# Minibinder design against an Allobacillus acyl-CoA thioesterase

A phenylalanine on a target helix marked the binding site, with a β-strand and a group of charged side chains nearby. The target was an acyl-CoA thioesterase from Allobacillus, and the binder was a 91-residue minibinder. All structures and outcomes here were computed predictions, and none was tested experimentally.

Target sequence: MKQISYIPNFEEWKKEFTYYIPIKVRFSETDMFGHVNNVSTFIYFEEARTSFIEEHKIFGELTGSVENVPVVSDLQCDYLKQMYFGQTIKLYCKIQQLGRSSMDIHYMATDEKDDICLTGRGRVVQINAKTGKSTPFSEEQLKIMESTKD

Starting binder: MELSNRNRYGDVPFRMRVSIDPEDFDSIEVSIEPLVDVDEETRRFLEEDAREIAERLRALARELGGSPGFVLLFIDKLLRRLVEDEGFQLR

Co-folded model of the target and the binder:
Amino acid sequence: MKQISYIPNFEEWKKEFTYYIPIKVRFSETDMFGHVNNVSTFIYFEEARTSFIEEHKIFGELTGSVENVPVVSDLQCDYLKQMYFGQTIKLYCKIQQLGRSSMDIHYMATDEKDDICLTGRGRVVQINAKTGKSTPFSEEQLKIMESTKD
Amino acid sequence: MELSNRNRYGDVPFRMRVSIDPEDFDSIEVSIEPLVDVDEETRRFLEEDAREIAERLRALARELGGSPGFVLLFIDKLLRRLVEDEGFQLR
Repeated sequence: MKQISYIPNFEEWKKEFTYYIPIKVRFSETDMFGHVNNVSTFIYFEEARTSFIEEHKIFGELTGSVENVPVVSDLQCDYLKQMYFGQTIKLYCKIQQLGRSSMDIHYMATDEKDDICLTGRGRVVQINAKTGKSTPFSEEQLKIMESTKD
Repeated sequence: MELSNRNRYGDVPFRMRVSIDPEDFDSIEVSIEPLVDVDEETRRFLEEDAREIAERLRALARELGGSPGFVLLFIDKLLRRLVEDEGFQLR
């Protein structure tokens, strides 16, 4: 099996995750054999990321008119073990690396036996809503994002 | 009996990647790459599925292009809409 380049030490990387949401796999997300389809897994990433961002108010309140918004420019998922209708999986996410106007988020999903079903990563860029251009994270945002690493 | 071959990938572990340049809606790229050695037929299936997903995402982006709100949540909204389209499931 090809190595997953963004995970140099799997056991250490796995232990770094602290935040997750539970996802109960829905029938509409599976193929005729009951296996979760490829695209639905990115919706799981989105749910975990959105929950994480909202809980910490990384982009402030997402009501009304917003100035700066997160935009996903890149998503990658490595499918290691199939997931099935009726399972409840834990979808973990963490901020792995911070740039000036972007962050790399890593993901991990585990089944009820704590076996890893998928790993992933994605890049989120802060975009000014009016100009469509990337915008540096504020000092307040950086402080919040660093605090999520405990 | 013969219906058991409906899953084109079987238990093959694979990597799927989706990317876009936020300033260019036609830049959507999708790849599906096996993480183990596979035969040519399986490799072709992975490539076909990647092309189909990319084409559908680009079509959705063109339908929604020009909206400021669309640019702000681009890949997430496209993927969610693709999931909600009954024709998207990969086999």

Each trial mutated the working design, meaning the best binder so far, and was compared with it.

## 1. Tyr9→Ile + Met16→Tyr + Arg17→Asn

Tyr9→Ile + Met16→Tyr + Arg17→Asn was flagged in the prediction as binding far more loosely than the starting design. Binder residue 16 kept its backbone hydrogen bond with target Cys77 but stopped packing against target Tyr79, and residue 17 lost its hydrogen bond to target Gln76. Either loss along the binder's first strand may have mattered.

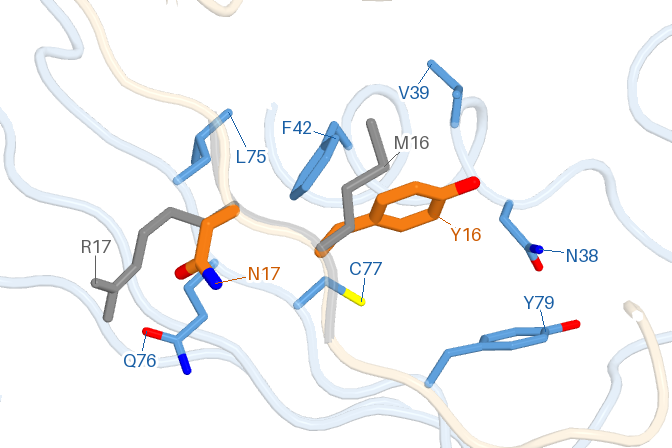
Met16→Tyr + Arg17→Asn, with old side chains in gray, new ones in orange, and target residues including Phe42, Gln76 and Tyr79 in blue. The close-ups each come from a single predicted structure, whose polar contacts are dashed; the text goes by what most predictions agree on, which may be fewer bonds.

## 2. Leu35→Gln + Leu72→Met + Arg80→Lys

Introduced into the working design, Leu35→Gln + Leu72→Met + Arg80→Lys produced a predicted loss in binding. Binder Lys80 lacked the arginine's salt bridges to target Glu46 and Glu47, and binder Gln35 lost the backbone hydrogen bond with target Lys2. Binder Met72 shifted onto target Val71 and Ile127, apparently without making up for those polar contacts.

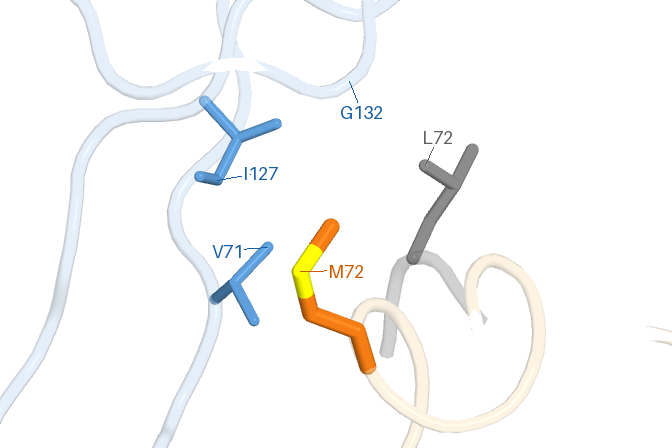
Leu72→Met near target Val71 and Ile127, with the old binder laid onto the new pose.

## 3. Pro13→Ala + Leu72→Lys + Asp76→Arg

Given Pro13→Ala + Leu72→Lys + Asp76→Arg, the variant was expected to fall short of the working design in binding. Binder residue 76 traded a salt bridge with target Arg49 for one with target Glu46. Nonpolar packing also faded, a plausible cost: binder Lys72 left target Val69 and Ala129, and binder Ala13 only grazed target Met1.

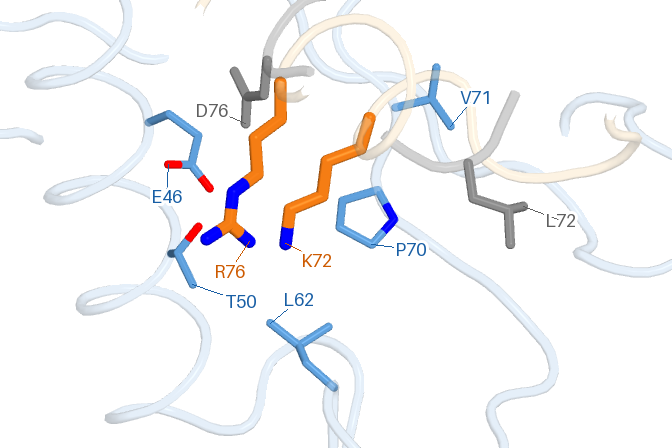
Leu72→Lys + Asp76→Arg near target Glu46, Thr50 and Pro70, with the old binder laid onto the new pose.

## 4. Tyr9→Leu

Tyr9→Leu in the binder was expected to leave affinity intact. This loop tyrosine had only brushed target Asn38, and leucine made similarly faint contact with target Gln82, so the ring seemed dispensable.

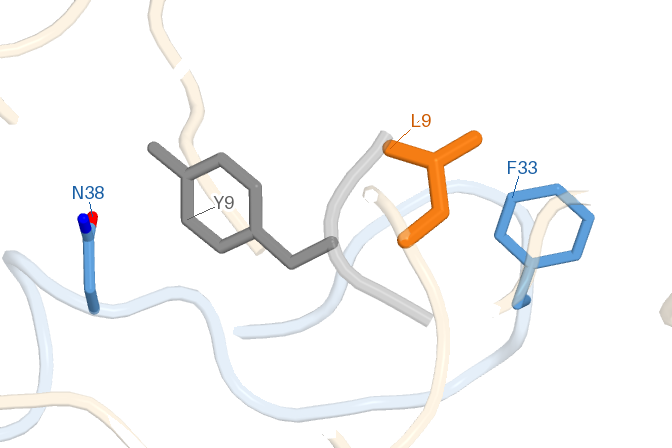
Tyr9→Leu beside target Phe33 and Asn38.

## 5. Asn7→Tyr

In this binder, Asn7→Tyr did not appreciably alter predicted binding. The new loop tyrosine hardly met target Phe33, against which the asparagine had rested. Elsewhere, binder Gly87 and Leu90 gained contacts with target Asn37 while binder Phe88 left target Val39.

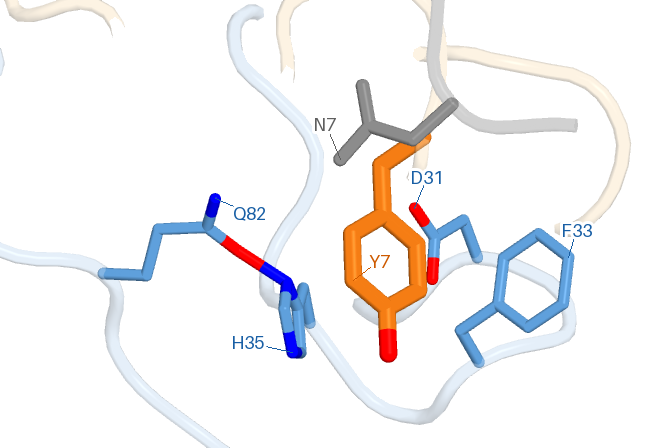
Asn7→Tyr near target Asp31, Phe33 and His35.

## 6. Glu23→Met

When Glu23→Met was introduced, the prediction showed steady binding. The binder loop gave up a salt bridge with target Lys133 for a glancing contact with target Gly132. Ion pairs between loops often contribute little because water competes for both charges, which may have applied here.

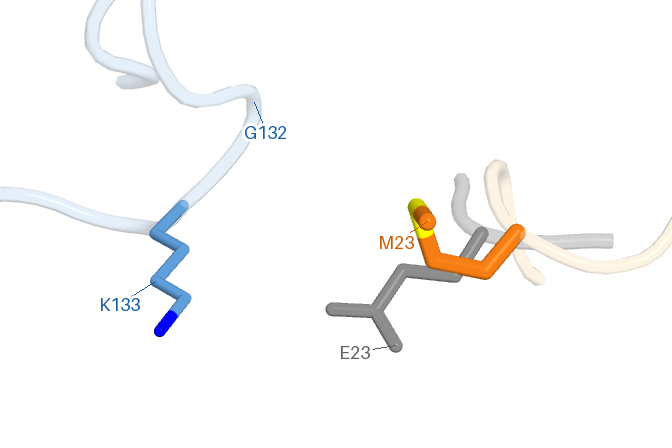
Glu23→Met beside target Gly132 and Lys133.

## 7. Tyr9→His + Phe14→Gly + Met16→Trp

Tyr9→His + Phe14→Gly + Met16→Trp was flagged as far looser in predicted binding. The variant could not be placed reliably, so its contacts were unknown. Binder Phe14 and Met16 had both lain against target Asn38 and Tyr79. Glycine removed a ring and may have destabilized the strand, while tryptophan may have been too bulky.

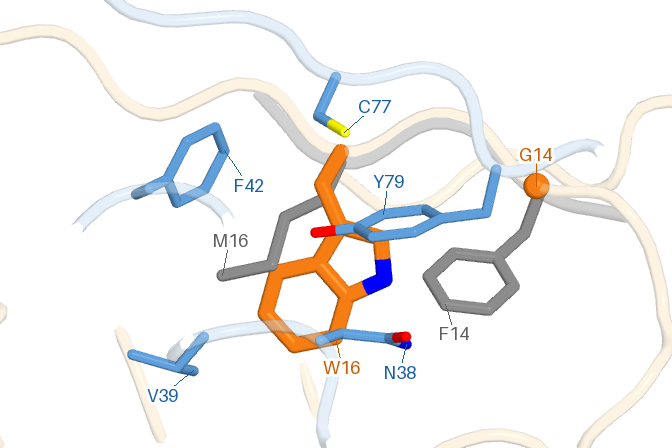
Met16→Trp + Phe14→Gly with target Asn38, Phe42 and Tyr79.

## 8. Asn7→Gln + Met16→Leu + Leu35→Phe

Placed in the working design, Asn7→Gln + Met16→Leu + Leu35→Phe produced a computed loss in binding. Binder Gln7 and Leu16 kept their predecessors' contacts. Binder Phe35, however, lost the backbone hydrogen bond with target Lys2, and its neighbor Val36 left target Met1. That pointed tentatively to position 35, though it was never mutated alone.

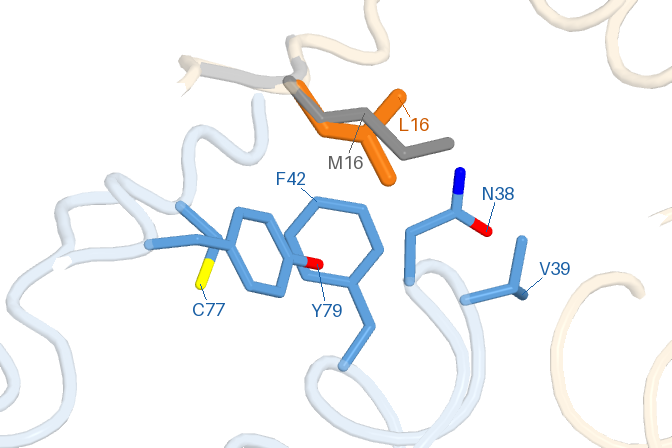
Met16→Leu among target Asn38, Phe42, Cys77 and Tyr79.

## 9. Arg17→Lys + Ile75→Thr

Given Arg17→Lys + Ile75→Thr, the variant was expected to bind about as well as the working design. Binder Lys17 lost the hydrogen bond to target Gln76. In the binder's second helix, Thr75 gave up packing against target Ser73 and Leu75 but hydrogen-bonded to the backbone of target Val72, possibly in compensation.

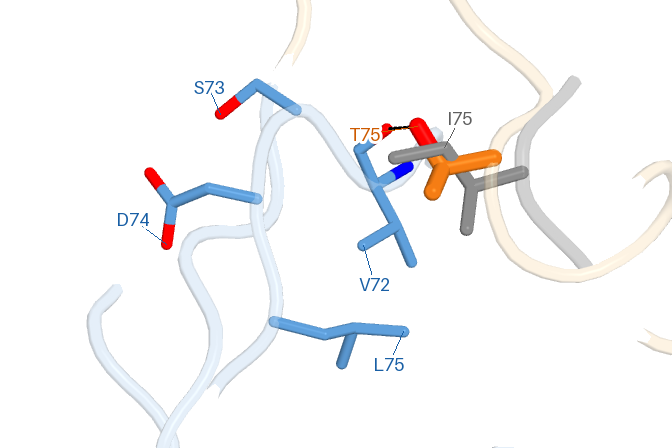
Ile75→Thr beside target Val72, Ser73, Asp74 and Leu75.

## 10. Leu79→Glu

Leu79→Glu in the binder was expected to lower affinity sharply, and no dependable binding pose emerged. The leucine had reached from the second helix to target Val39 and Phe42. Burying a carboxylate against such nonpolar side chains would strip away its water without supplying a partner, the likely reason a single mutation cost so much.

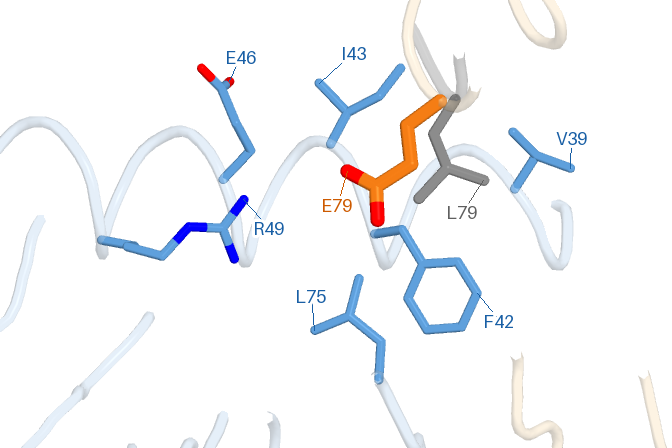
Leu79→Glu with target Val39, Phe42, Ile43 and Glu46.

## 11. Phe74→Gly

In this binder, Phe74→Gly boosted predicted binding, and it entered the working design. The loop phenylalanine had made no lasting target contact, and glycine only skimmed target Val71 and Val72. The adjacent binder Ile75, however, gained a backbone hydrogen bond with target Val72. Less bulk or more flexibility probably let the main chain approach the target strand.

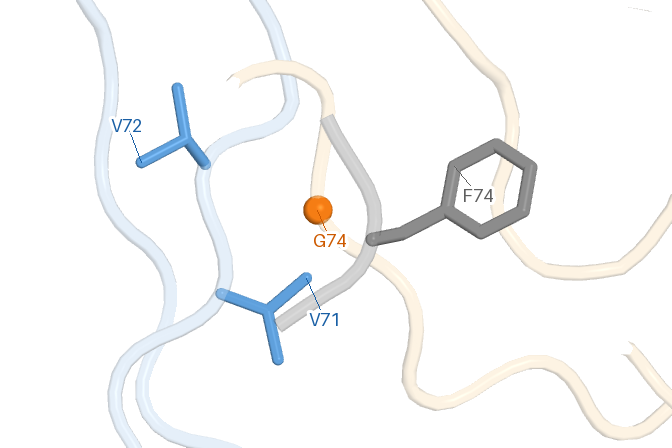
Phe74→Gly beside target Val71 and Val72.

## 12. Ile75→Lys + Arg91→Leu

With Ile75→Lys + Arg91→Leu introduced, the prediction showed much looser binding. Binder residue 75 lost its new backbone bond with target Val72 and its packing against target Asp74 and Leu75. Binder Arg91 had held no stable contact, so the long, charged lysine beside the target strand was the likelier cause.

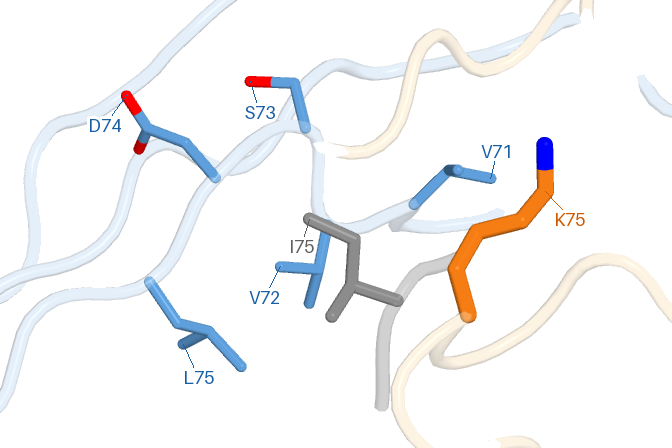
Ile75→Lys near target Val72, Asp74 and Leu75.

## 13. Phe70→Met + Arg91→Val

Phe70→Met + Arg91→Val was flagged as probably indistinguishable from the working design in modelled binding. Binder loop position 70 made no persistent contact with either side chain. At the binder's C-terminus, Val91 settled against target Asn37 without evident benefit.

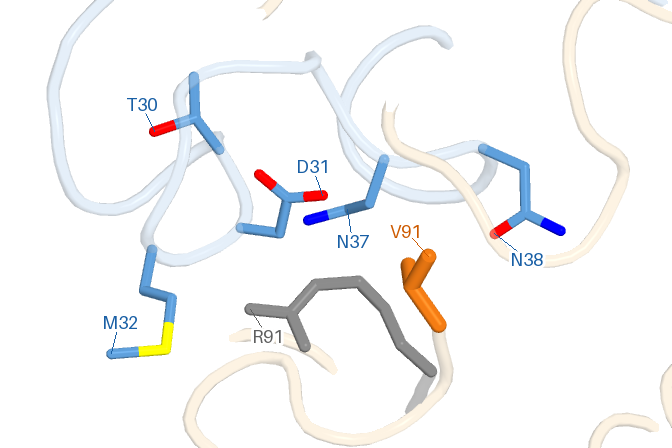
Arg91→Val near target Asp31, Asn37 and Asn38.

## 14. Asp76→Asn

Introduced into the working design, Asp76→Asn produced no net change in predicted binding. The neutral amide removed a like-charge pairing with target Glu46 and hydrogen-bonded to target Arg49 and the backbone of target Phe42. These gains may have been offset by lost salt bridges, from this position to target Arg49 and from binder Arg80 to target Glu47.

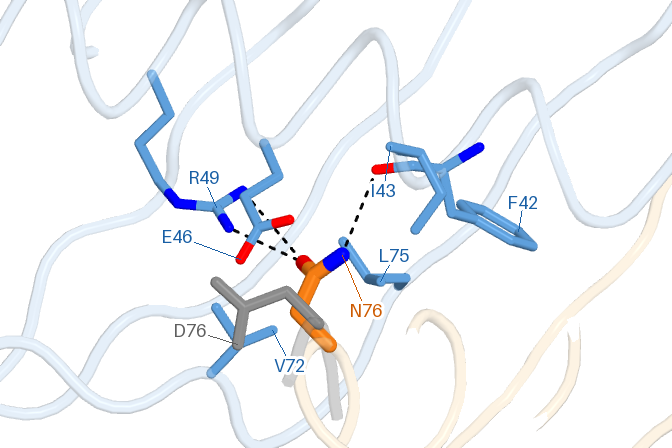
Asp76→Asn among target Phe42, Glu46 and Arg49.

## 15. Asn7→Gly + Arg8→Lys + Val83→Ala

Given Asn7→Gly + Arg8→Lys + Val83→Ala, the variant was expected to match the working design in binding. Binder Gly7 gained a backbone hydrogen bond to target His35, while binder Lys8 scarcely reached the target. On the second helix, residue 83 exchanged target Val39 for Ile43. The contacts did not explain why these changes evened out.

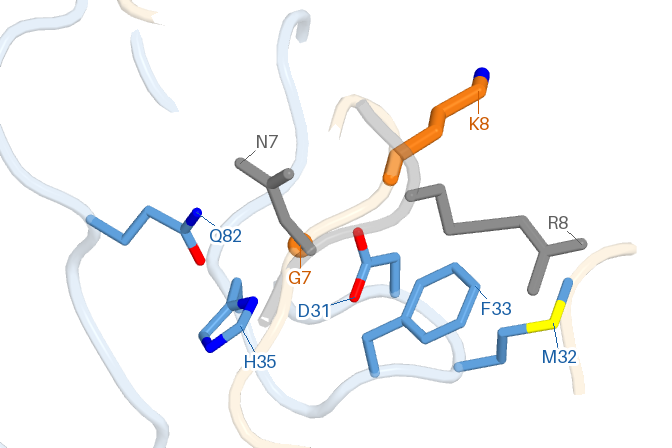
Asn7→Gly + Arg8→Lys near target Asp31, Phe33 and His35.

## 16. Ser19→Thr + Ile75→Leu

Ser19→Thr + Ile75→Leu in the binder was expected to raise affinity, and both mutations were carried forward. Binder Leu75 kept the backbone bond with target Val72 and spread its packing across target Val72, Ser73, Asp74 and Leu75. Binder Thr19 rested on target Asp74 as serine had. Leucine's shape, threonine's preference for strands, or both could have helped.

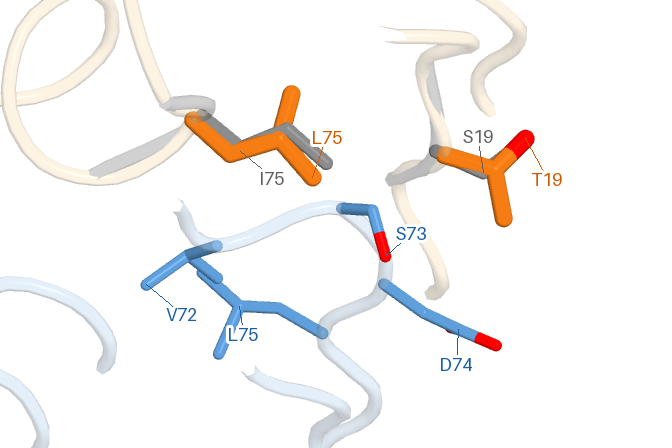
Ile75→Leu + Ser19→Thr along target Val72, Ser73, Asp74 and Leu75.

## 17. Ser4→Ala + Arg15→His + Val83→Leu

In this binder, Ser4→Ala + Arg15→His + Val83→Leu strengthened computed binding, and all three joined the working design. Binder Ala4 gained packing and a backbone hydrogen bond with target Asn38. Binder His15 replaced a salt bridge to target Asp78 with a hydrogen bond, and binder Leu83 spanned target Val39 and Ile43. Fuller coverage of that nonpolar patch was a plausible benefit, but no mutation was isolated.

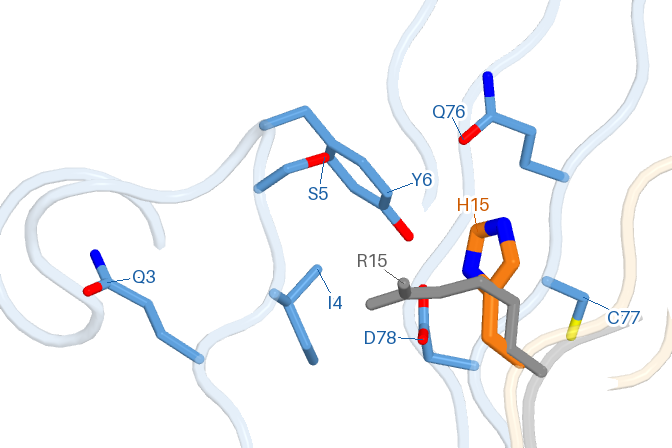
Arg15→His near target Tyr6, Gln76 and Asp78.

## 18. Asn7→Glu + Ile20→Phe + Leu72→Gly

When Asn7→Glu + Ile20→Phe + Leu72→Gly was introduced, predicted binding held steady. Binder Glu7 stayed against target Phe33, and binder Phe20 kept the backbone bond with target Ser73 but not the packing. Binder Gly72 lost contact with target Ile127, perhaps offset by binder Val71 meeting target Ala129.

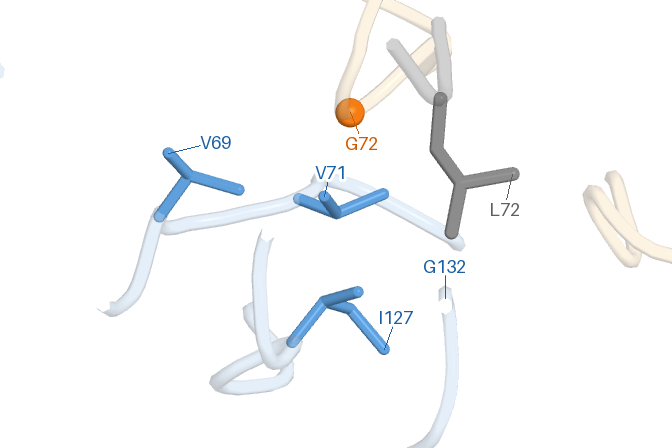
Leu72→Gly near target Val69, Val71 and Ile127, with the old binder laid onto the new pose.

## The final design

The best design came from trial 17 and carried Ser4→Ala + Arg15→His + Ser19→Thr + Phe74→Gly + Ile75→Leu + Val83→Leu. It was predicted to bind far better than the start, with a confidently modelled interface.

Final binder: MELANRNRYGDVPFHMRVTIDPEDFDSIEVSIEPLVDVDEETRRFLEEDAREIAERLRALARELGGSPGFVLLGLDKLLRRLLEDEGFQLR

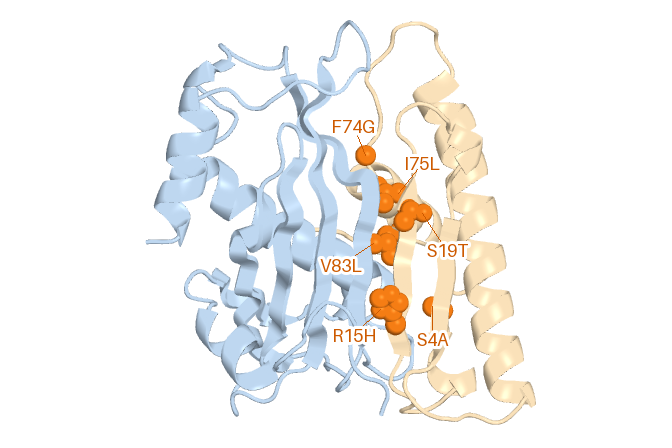
The final complex, with the target in pale blue, the binder in pale orange and side chains that differ from the start as orange spheres.

## What this target wanted from a binder

The predictions favored a binder strand, residues 14 to 20, paired through its backbone with target residues Ser73 to Tyr79. Binder Phe14 and Met16 supplied aromatic and flexible nonpolar side chains against target Asn38, Phe42 and Tyr79. Variants with a large ring at 16, glycine at 14, or a replacement for binder Leu35 that broke its backbone bond with target Lys2 all fared worse, although each carried other mutations.

On the binder's second helix, the predictions favored leucines at 75, 79 and 83, covering the target strand and the patch formed by target Val39, Phe42 and Ile43. Charge was the thing to avoid at 79, and probably at 75, where neutral threonine was tolerated. Glycine was preferred over phenylalanine just before the helix, at 74. Arginine at 80 appeared to suit target Glu46, while position 76 accepted aspartate or asparagine.

Binder loop positions 7, 9 and 23 tolerated the single mutations tried. Overall, the predictions favored preserving backbone pairing and close nonpolar packing over keeping every salt bridge.